# Reading an antibody interface with N-acetylglucosamine kinase

The starting design is an antibody Fv that sits across a patch of helices and loops on N-acetylglucosamine kinase from Sphingobacteriaceae. Every structure here is predicted, and every binding outcome is computed from those structures rather than measured.

Target sequence: MVSNALTTVFRNAFIDVENDAIGSAYATCGNDKGFTCVLGSGSNIAFFDGTSVQYGNQGLGFILGNEGSGAWFGKELVTSFLYGTMPAGLRKAFKEEYKVDKEVIIENVYQRPMPNIYLSSFAPFMEQRRNDPFIEELLSSGLDKFVVTHLLPYADHRKYPCHFVGSIAWHFKDVITAVCKKHHITVGKILARPIGELMEYIQRSGGIQA

Starting design: VH: QVQLQESGAEVMKPGASVKISCKATGYTNNDDFTEWVKQRPGHGLEWIGEIAIEYGVAYYNEKFKGKATFTADTSSNTAYMQLSSLTSEDSAVYYCAREELETEYWGQGTTLTVSS VL: DIELTQSPATLSVTPGDSVSLSCRASQSIRNYLHWYQQKSHESPRLLIKYANSLESGIPSRFSGSGSGTDFTLSINSVETEDFGMYFCQQFYGSSLTFGGGTKLEIK

The predicted pose of the binder on its target:
Amino acid sequence: MVSNALTTVFRNAFIDVENDAIGSAYATCGNDKGFTCVLGSGSNIAFFDGTSVQYGNQGLGFILGNEGSGAWFGKELVTSFLYGTMPAGLRKAFKEEYKVDKEVIIENVYQRPMPNIYLSSFAPFMEQRRNDPFIEELLSSGLDKFVVTHLLPYADHRKYPCHFVGSIAWHFKDVITAVCKKHHITVGKILARPIGELMEYIQRSGGIQA
Amino acid sequence: QVQLQESGAEVMKPGASVKISCKATGYTNNDDFTEWVKQRPGHGLEWIGEIAIEYGVAYYNEKFKGKATFTADTSSNTAYMQLSSLTSEDSAVYYCAREELETEYWGQGTTLTVSS
Amino acid sequence: DIELTQSPATLSVTPGDSVSLSCRASQSIRNYLHWYQQKSHESPRLLIKYANSLESGIPSRFSGSGSGTDFTLSINSVETEDFGMYFCQQFYGSSLTFGGGTKLEIK
């Protein structure tokens, strides 16, 4: 019994948590209804009805979508850098920190594998400069875009708590909370990595040994 | 020879506008930003903002928004700064600066005197 | 804005002395700091890039150290041409800011 149930939950937690995992739903919602938002290298949302996840028909990938994700913010940082719309101090710091120019960036985005991972690698720049006005506006607008694009289309978006999982969610939880308050959304849990909360869920469910 | 040549000293009345030029010669790269810096006697250096001549994209220190306006002429490799609604606080030396191949060059400075 | 506080405001020395000039940032700026020299009636001149990298053509008696919030410009054996103003500048945040400067003058 323990091996089968635990293996299924662990397998789901390790494989699916970043995107659409039922493990993310258990780690955040527990047995209750709610929304589970993933904000890591990519972004996604699902509704949990207490037993299964229900996915919207949204999701355009990192090129067209993934709003509010590390890859999405990375794209915004890189484009503002290359178009010269990034403020001067940030532009000089960005160039020094990453040692990039147009040729290097174009090669990594269009000619090398895993451009979504490359783009998301720029997200730590924002964390380091959390209080900078440009970074604050970028974070606010990007996380607002996620909420408006993916959460608000659910008719019940105010009826249930909205939980968040992932590195973007964790490091910018103050921004998420402010955006959600603006839209009258009840914020639930905000987790960096759901594995610890998932283990607690398994233990609370009984009959499963830690 | 790489250099930045600024326009000559200006004496202006309060309320007027002035346009200061910064002509770059000997540059091989037009991607870099031209920086503008203000220096009043006894007040050190203040960054006004910057412009990329090739793109015409400008950034302003918030303190100087509405005061300074940057433009550029790509064909002459010249950046311009216009200062509007001049007051005695605008009396200063104005420098431009620009990098070429990891070396930073400065103009000679333009002295602006605003007197009633 | 990130404030840079330079000390001392004035430093009087005899040629041959070795000196240190301080720049402190109001928050961590890592190594995103430049040092400038400005002699009387001249344009500023970049001395040190990124806290500790000597600009091309600058004498080796100049050096920079520090990171985070505390930075030091050192001049080993001051020469007569070194008298003038010294400014630090940060580029960690959106706006570039300068310190108030240190005047190095002959005693």

Numbering runs sequentially along each chain, not by an antibody scheme. Heavy Glu50 and Glu35 form salt bridges with target Arg91 and Lys92, respectively. The third light-chain binding loop, CDR-L3, lies along target Pro87 to Ala93 and reaches Arg129 and Asp132, while CDR-L1 and CDR-L2 meet the acidic patch of target Glu96 and Glu97.

Each round alters the template, the best design so far, beginning with this one.

## Round 1

Q: Would proline in place of light Leu96 be preferred over the template?

A: No, the template is predicted to bind better. This CDR-L3 leucine rests against target Ala88 and Lys92. The variant cannot be placed reliably, but proline may shorten that reach or distort the loop.

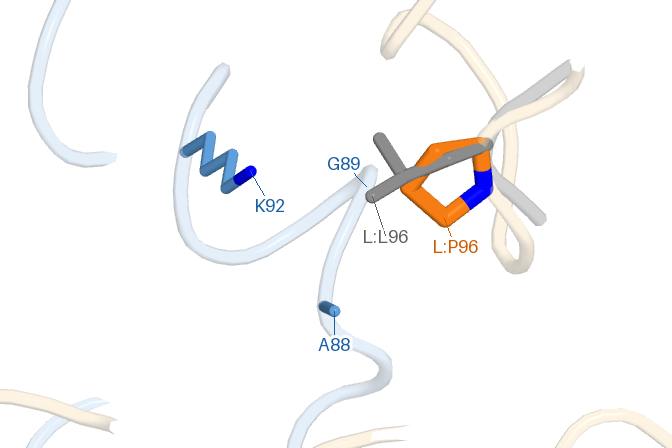
Proline (orange) replaces light Leu96 (gray) beside target Ala88, Gly89 and Lys92 (blue). Only one of the repeated predictions is pictured each time, with dashes for its possible hydrogen bonds; a bond that most other predictions lack is treated as absent in the text.

## Round 2

Q: Does leucine in place of light Phe91 make a tighter or a looser binder?

A: Looser, by prediction. The CDR-L3 ring lies against Lys92 and Ala93 on a target helix. Leucine may cover that surface less well, though its pose is uncertain.

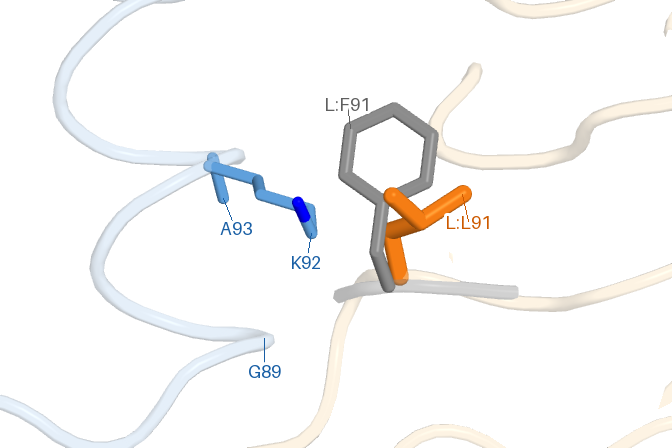
Leucine replaces light Phe91, overlaid on the earlier pose near target Lys92 and Ala93.

## Round 3

Q: Do aspartate in place of heavy Phe33, lysine in place of light Tyr32 and leucine in place of light Phe91 compromise recognition?

A: Yes, predicted recognition suffers. The lost rings covered target Gly84, Arg91 to Ala93, and Glu96. No dependable pose emerges, and only the leucine has been tested alone.

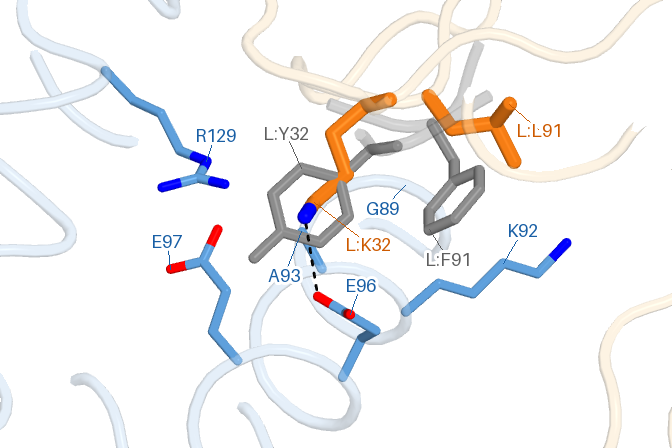
Lysine and leucine replace light Tyr32 and Phe91 near target Lys92, Ala93 and Glu97.

## Round 4

Q: Could tryptophan in place of heavy Tyr59 and leucine in place of light Tyr50 cost some grip?

A: No, the modelled grip tightens, and both enter the template. In CDR-H2, tyrosine touched only target Pro87; the larger tryptophan spans Thr85 to Pro87 and hydrogen-bonds to the Gly84 and Met86 backbone. The CDR-L2 leucine keeps contact with target Glu96. This round cannot divide the credit.

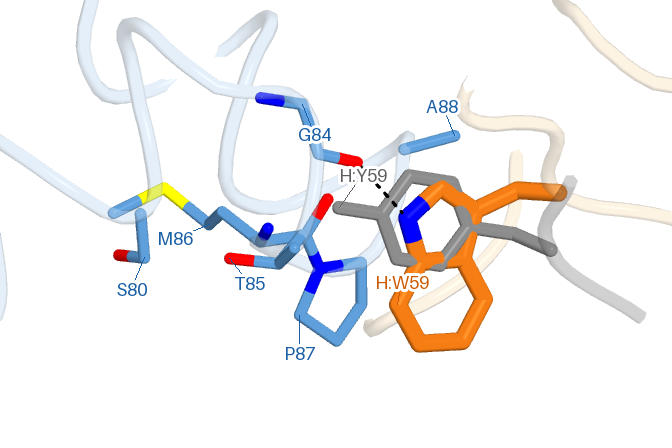
Tryptophan replaces heavy Tyr59 along target Gly84 to Ala88.

## Round 5

Q: Are leucine in place of light Phe91 and methionine in place of light Ser94 likely to harm binding?

A: Yes, severe harm is predicted, with no trustworthy pose. Besides the lost ring, methionine lacks serine's hydroxyl for bonding to target Asp132 and may crowd the close backbone pairing with target Ala88 and Gly89.

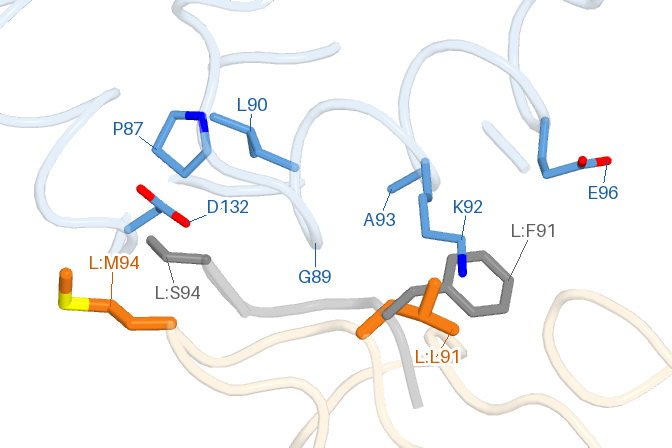
Leucine and methionine replace light Phe91 and Ser94 near target Gly89, Lys92 and Asp132.

## Round 6

Q: How does phenylalanine in place of both light Tyr92 and light Leu96 fare?

A: It is predicted to fare worse. Light Phe92 still touches target Arg129 but loses the hydrogen bond to the Gln128 backbone. Light Phe96 adds contact with target Lys92, while heavy-chain links to target Lys102 disappear. Either substitution could be responsible.

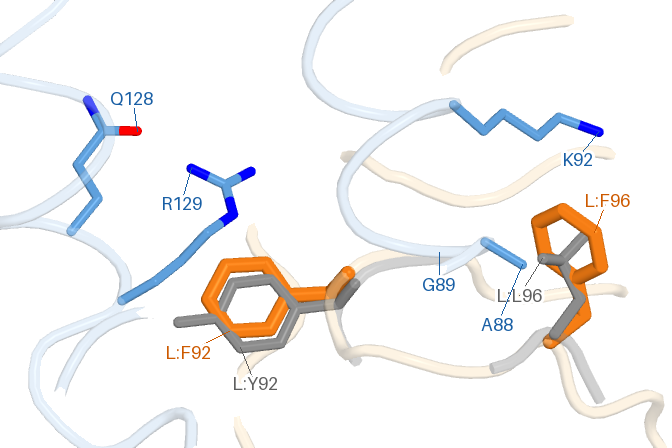
Phenylalanines replace light Tyr92 and Leu96 near target Lys92, Gln128 and Arg129.

## Round 7

Q: Would aspartate in place of light Phe91 be preferred over the template?

A: No, the template is predicted to bind far better. The variant's placement is unresolved, but a short acid probably sacrifices the ring's packing and may repel target Glu96.

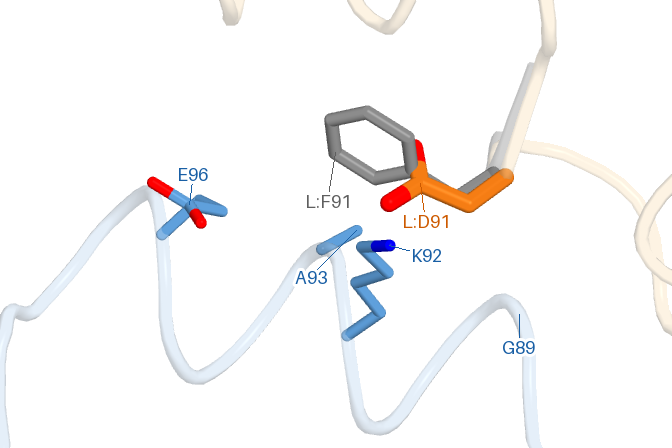
Aspartate replaces light Phe91, overlaid on the earlier pose near target Lys92 and Glu96.

## Round 8

Q: With glutamate in place of light Arg30, valine in place of light Phe91 and threonine in place of light Tyr92, is binding tighter or looser?

A: Far looser, as computed, and without a reliable pose. The original residues touch both the target's Lys92 helix and its Gln128 and Arg129, so both footholds may weaken together.

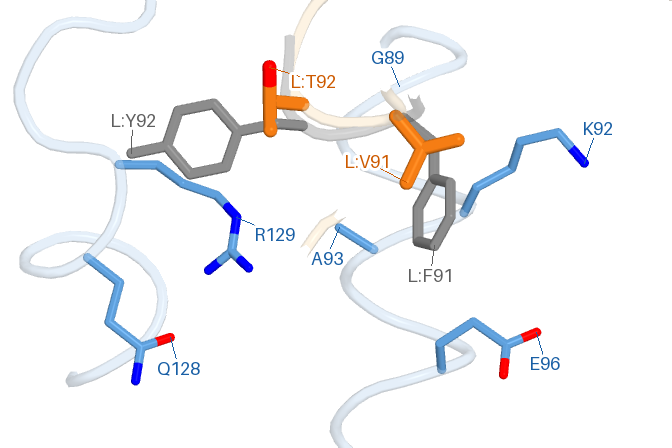
Valine and threonine replace light Phe91 and Tyr92 near target Lys92, Gln128 and Arg129.

## Round 9

Q: Does arginine in place of heavy Tyr55 compromise recognition?

A: No, predicted recognition improves, and arginine joins the template. This CDR-H2 position gives up target Leu82 and Lys102 but gains a hydrogen bond to the Tyr83 backbone, a natural partner for arginine's donor groups. A new salt bridge from heavy Glu99 to target Lys95 may also help.

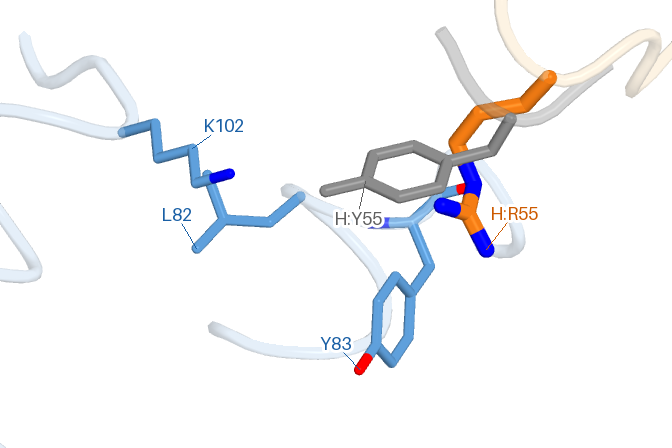
Arginine replaces heavy Tyr55 near target Leu82, Tyr83 and Lys102.

## Round 10

Q: Could tyrosine in place of heavy Asn29 and asparagine in place of light Lys49 cost some grip?

A: Yes, the modelled grip loosens greatly. The framework lysine forms a salt bridge with target Glu96, which neutral asparagine only grazes. Heavy position 29 makes no lasting contact either way, so the lost charge pair is the likelier cause.

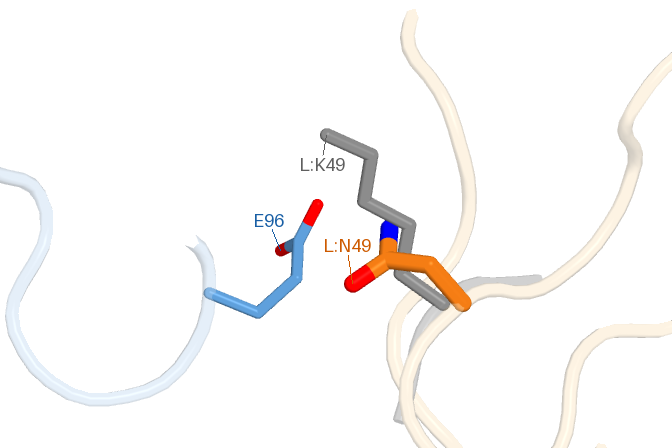
Asparagine replaces light Lys49 beside target Glu96.

## Round 11

Q: Is tyrosine in place of light Leu50 likely to be harmful?

A: Yes, this reversion is predicted to be very harmful. Leucine lies against target Glu96, as tyrosine did at the start. With no credible pose for the variant, the contacts leave the loss unexplained.

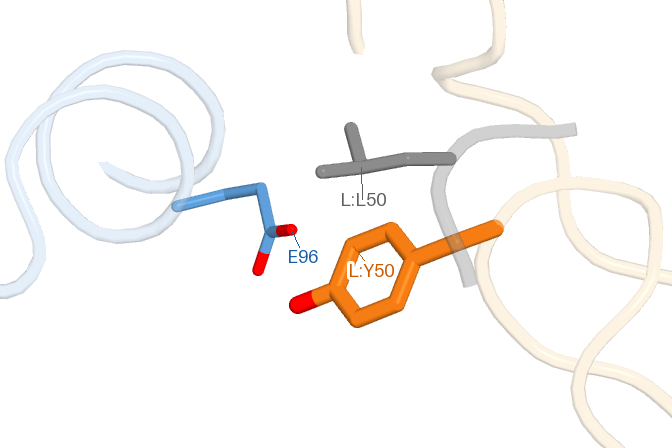
Tyrosine replaces light Leu50 beside target Glu96.

## Round 12

Q: How does the design fare with tyrosine in place of heavy Trp59, aspartate in place of heavy Glu99 and phenylalanine in place of light Tyr92?

A: Better, by prediction, and all three carry forward. In CDR-H3, the shorter aspartate keeps the bridge to target Lys95 without sitting close to Glu96, plausibly easing repulsion. That may outweigh losing tryptophan's contacts and the hydrogen bond to target Gln128, though no substitution is isolated.

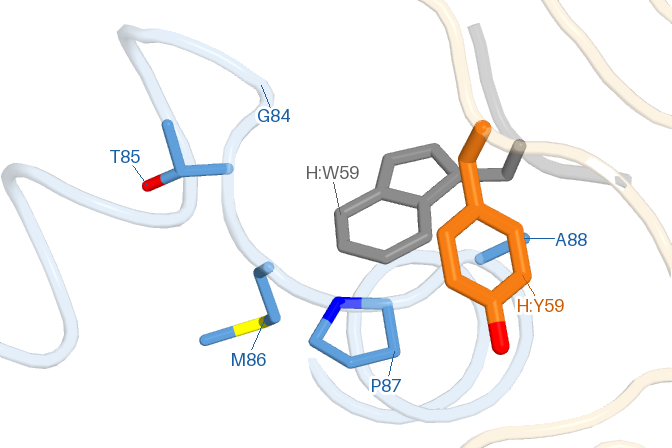
Tyrosine replaces heavy Trp59 near target Gly84 to Ala88.

## Round 13

Q: Would tyrosine in place of light Leu50 be preferred on this new template?

A: No, the template is expected to bind far better. Tyrosine gains a hydrogen bond to target Glu96, but heavy Asp99 loses target Lys95 and light His34 loses target Glu96. The larger ring may unsettle its surroundings.

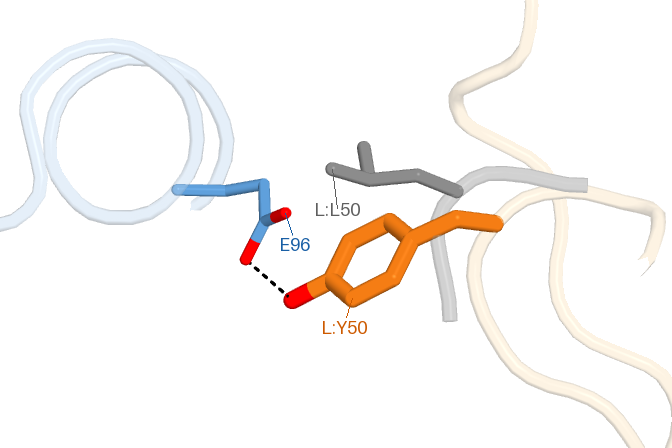
Tyrosine replaces light Leu50 next to target Glu96.

## Round 14

Q: Does asparagine in place of light Tyr32 make a tighter or a looser binder?

A: Tighter in the model, so it becomes the template. This CDR-L1 position sheds its ring packing yet keeps hydrogen bonds to target Glu97 and Arg129, suggesting that a compact polar group suits these charged neighbours. Heavy Asp31 also gains a bridge to target Arg91.

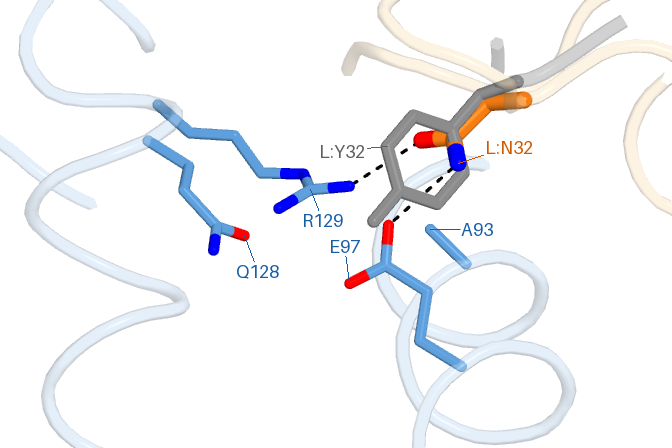
Asparagine replaces light Tyr32 near target Ala93, Glu97 and Arg129.

## Round 15

Q: Do tyrosines in place of heavy Phe33 and Glu50, with valine in place of heavy Tyr59, compromise recognition?

A: No, predicted recognition is about the same, and the template stays. The tyrosines hydrogen-bond to the target backbone, and valine touches target Thr85. However, target Arg91 loses its salt bridges to heavy Glu50 and Asp31, perhaps cancelling the gains.

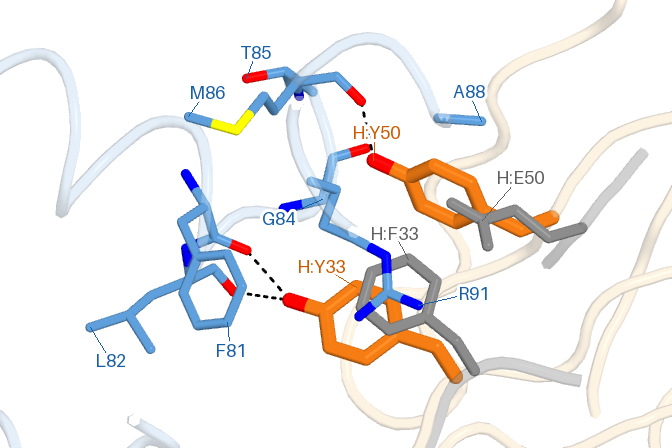
Tyrosines replace heavy Phe33 and Glu50 near target Gly84, Met86 and Arg91.

## Round 16

Q: Could arginine in place of heavy Asn30 cost some grip?

A: No, the computed grip stays roughly as before, and the template is kept. This CDR-H1 position loses target Asp101 and Glu103. Those contacts may matter little, or new ones from heavy Asp99 and Leu101 may compensate.

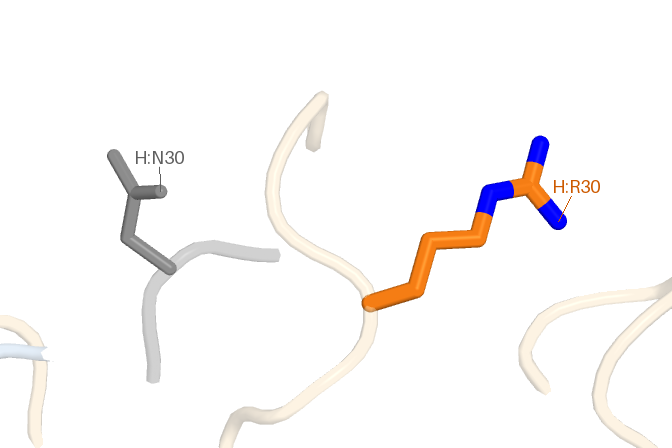
Arginine replaces heavy Asn30, with the old binder overlaid on the new pose and no target residue close enough to draw.

## Round 17

Q: Are tyrosine in place of light Leu50 and threonine in place of light Gly93 likely to be harmful?

A: No, the pair is predicted to be beneficial, and both are kept. Tyrosine still meets target Glu96, while threonine loses glycine's backbone bond to target Leu90 and only brushes the surface. The pose shifts, bringing heavy Phe33 onto target Met86 to Ala88. Since tyrosine alone lost twice, threonine may permit a seating that accommodates it.

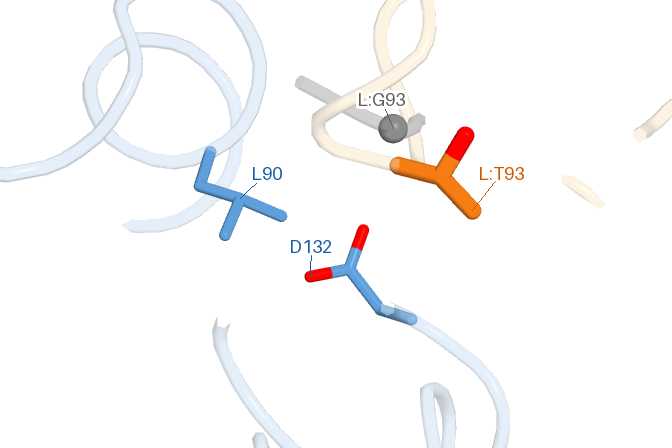
Threonine replaces light Gly93 near target Leu90 and Asp132.

## What the target wants from a binder

The best design overall comes from round 17: VH: QVQLQESGAEVMKPGASVKISCKATGYTNNDDFTEWVKQRPGHGLEWIGEIAIERGVAYYNEKFKGKATFTADTSSNTAYMQLSSLTSEDSAVYYCARDELETEYWGQGTTLTVSS VL: DIELTQSPATLSVTPGDSVSLSCRASQSIRNNLHWYQQKSHESPRLLIKYANSLESGIPSRFSGSGSGTDFTLSINSVETEDFGMYFCQQFFTSSLTFGGGTKLEIK

It carries heavy Arg55 and Asp99 with light Asn32, Phe92 and Thr93. Its interface is confidently modelled, and it is predicted to bind far better than the start.

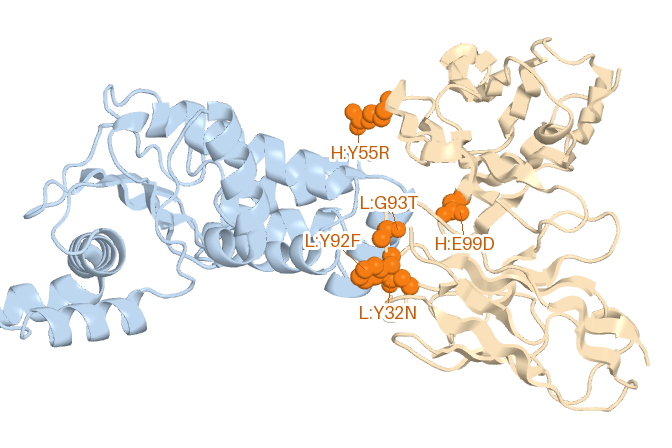
The final complex shows the target in pale blue, the binder in pale orange and side chains differing from the start as orange spheres.

The predictions most clearly favor an aromatic ring at light 91, against target Gly89, Lys92 and Ala93. They also favor a compact polar residue at light 32 near target Arg129, and arginine at heavy 55 for the target Tyr83 backbone.

With less certainty, because these substitutions came in groups, they favor serine at light 94 for target Asp132, a ring at light 92 against target Arg129, lysine at light 49 and a short acid at heavy 99. The last two make no listed contact in the final pose, so their value may depend on how the binder sits.

The predictions discourage leucine or aspartate at light 91 and proline at light 96. At light 50, facing target Glu96, they prefer leucine to tyrosine as a lone substitution, and favor restoring tyrosine only alongside threonine at light 93.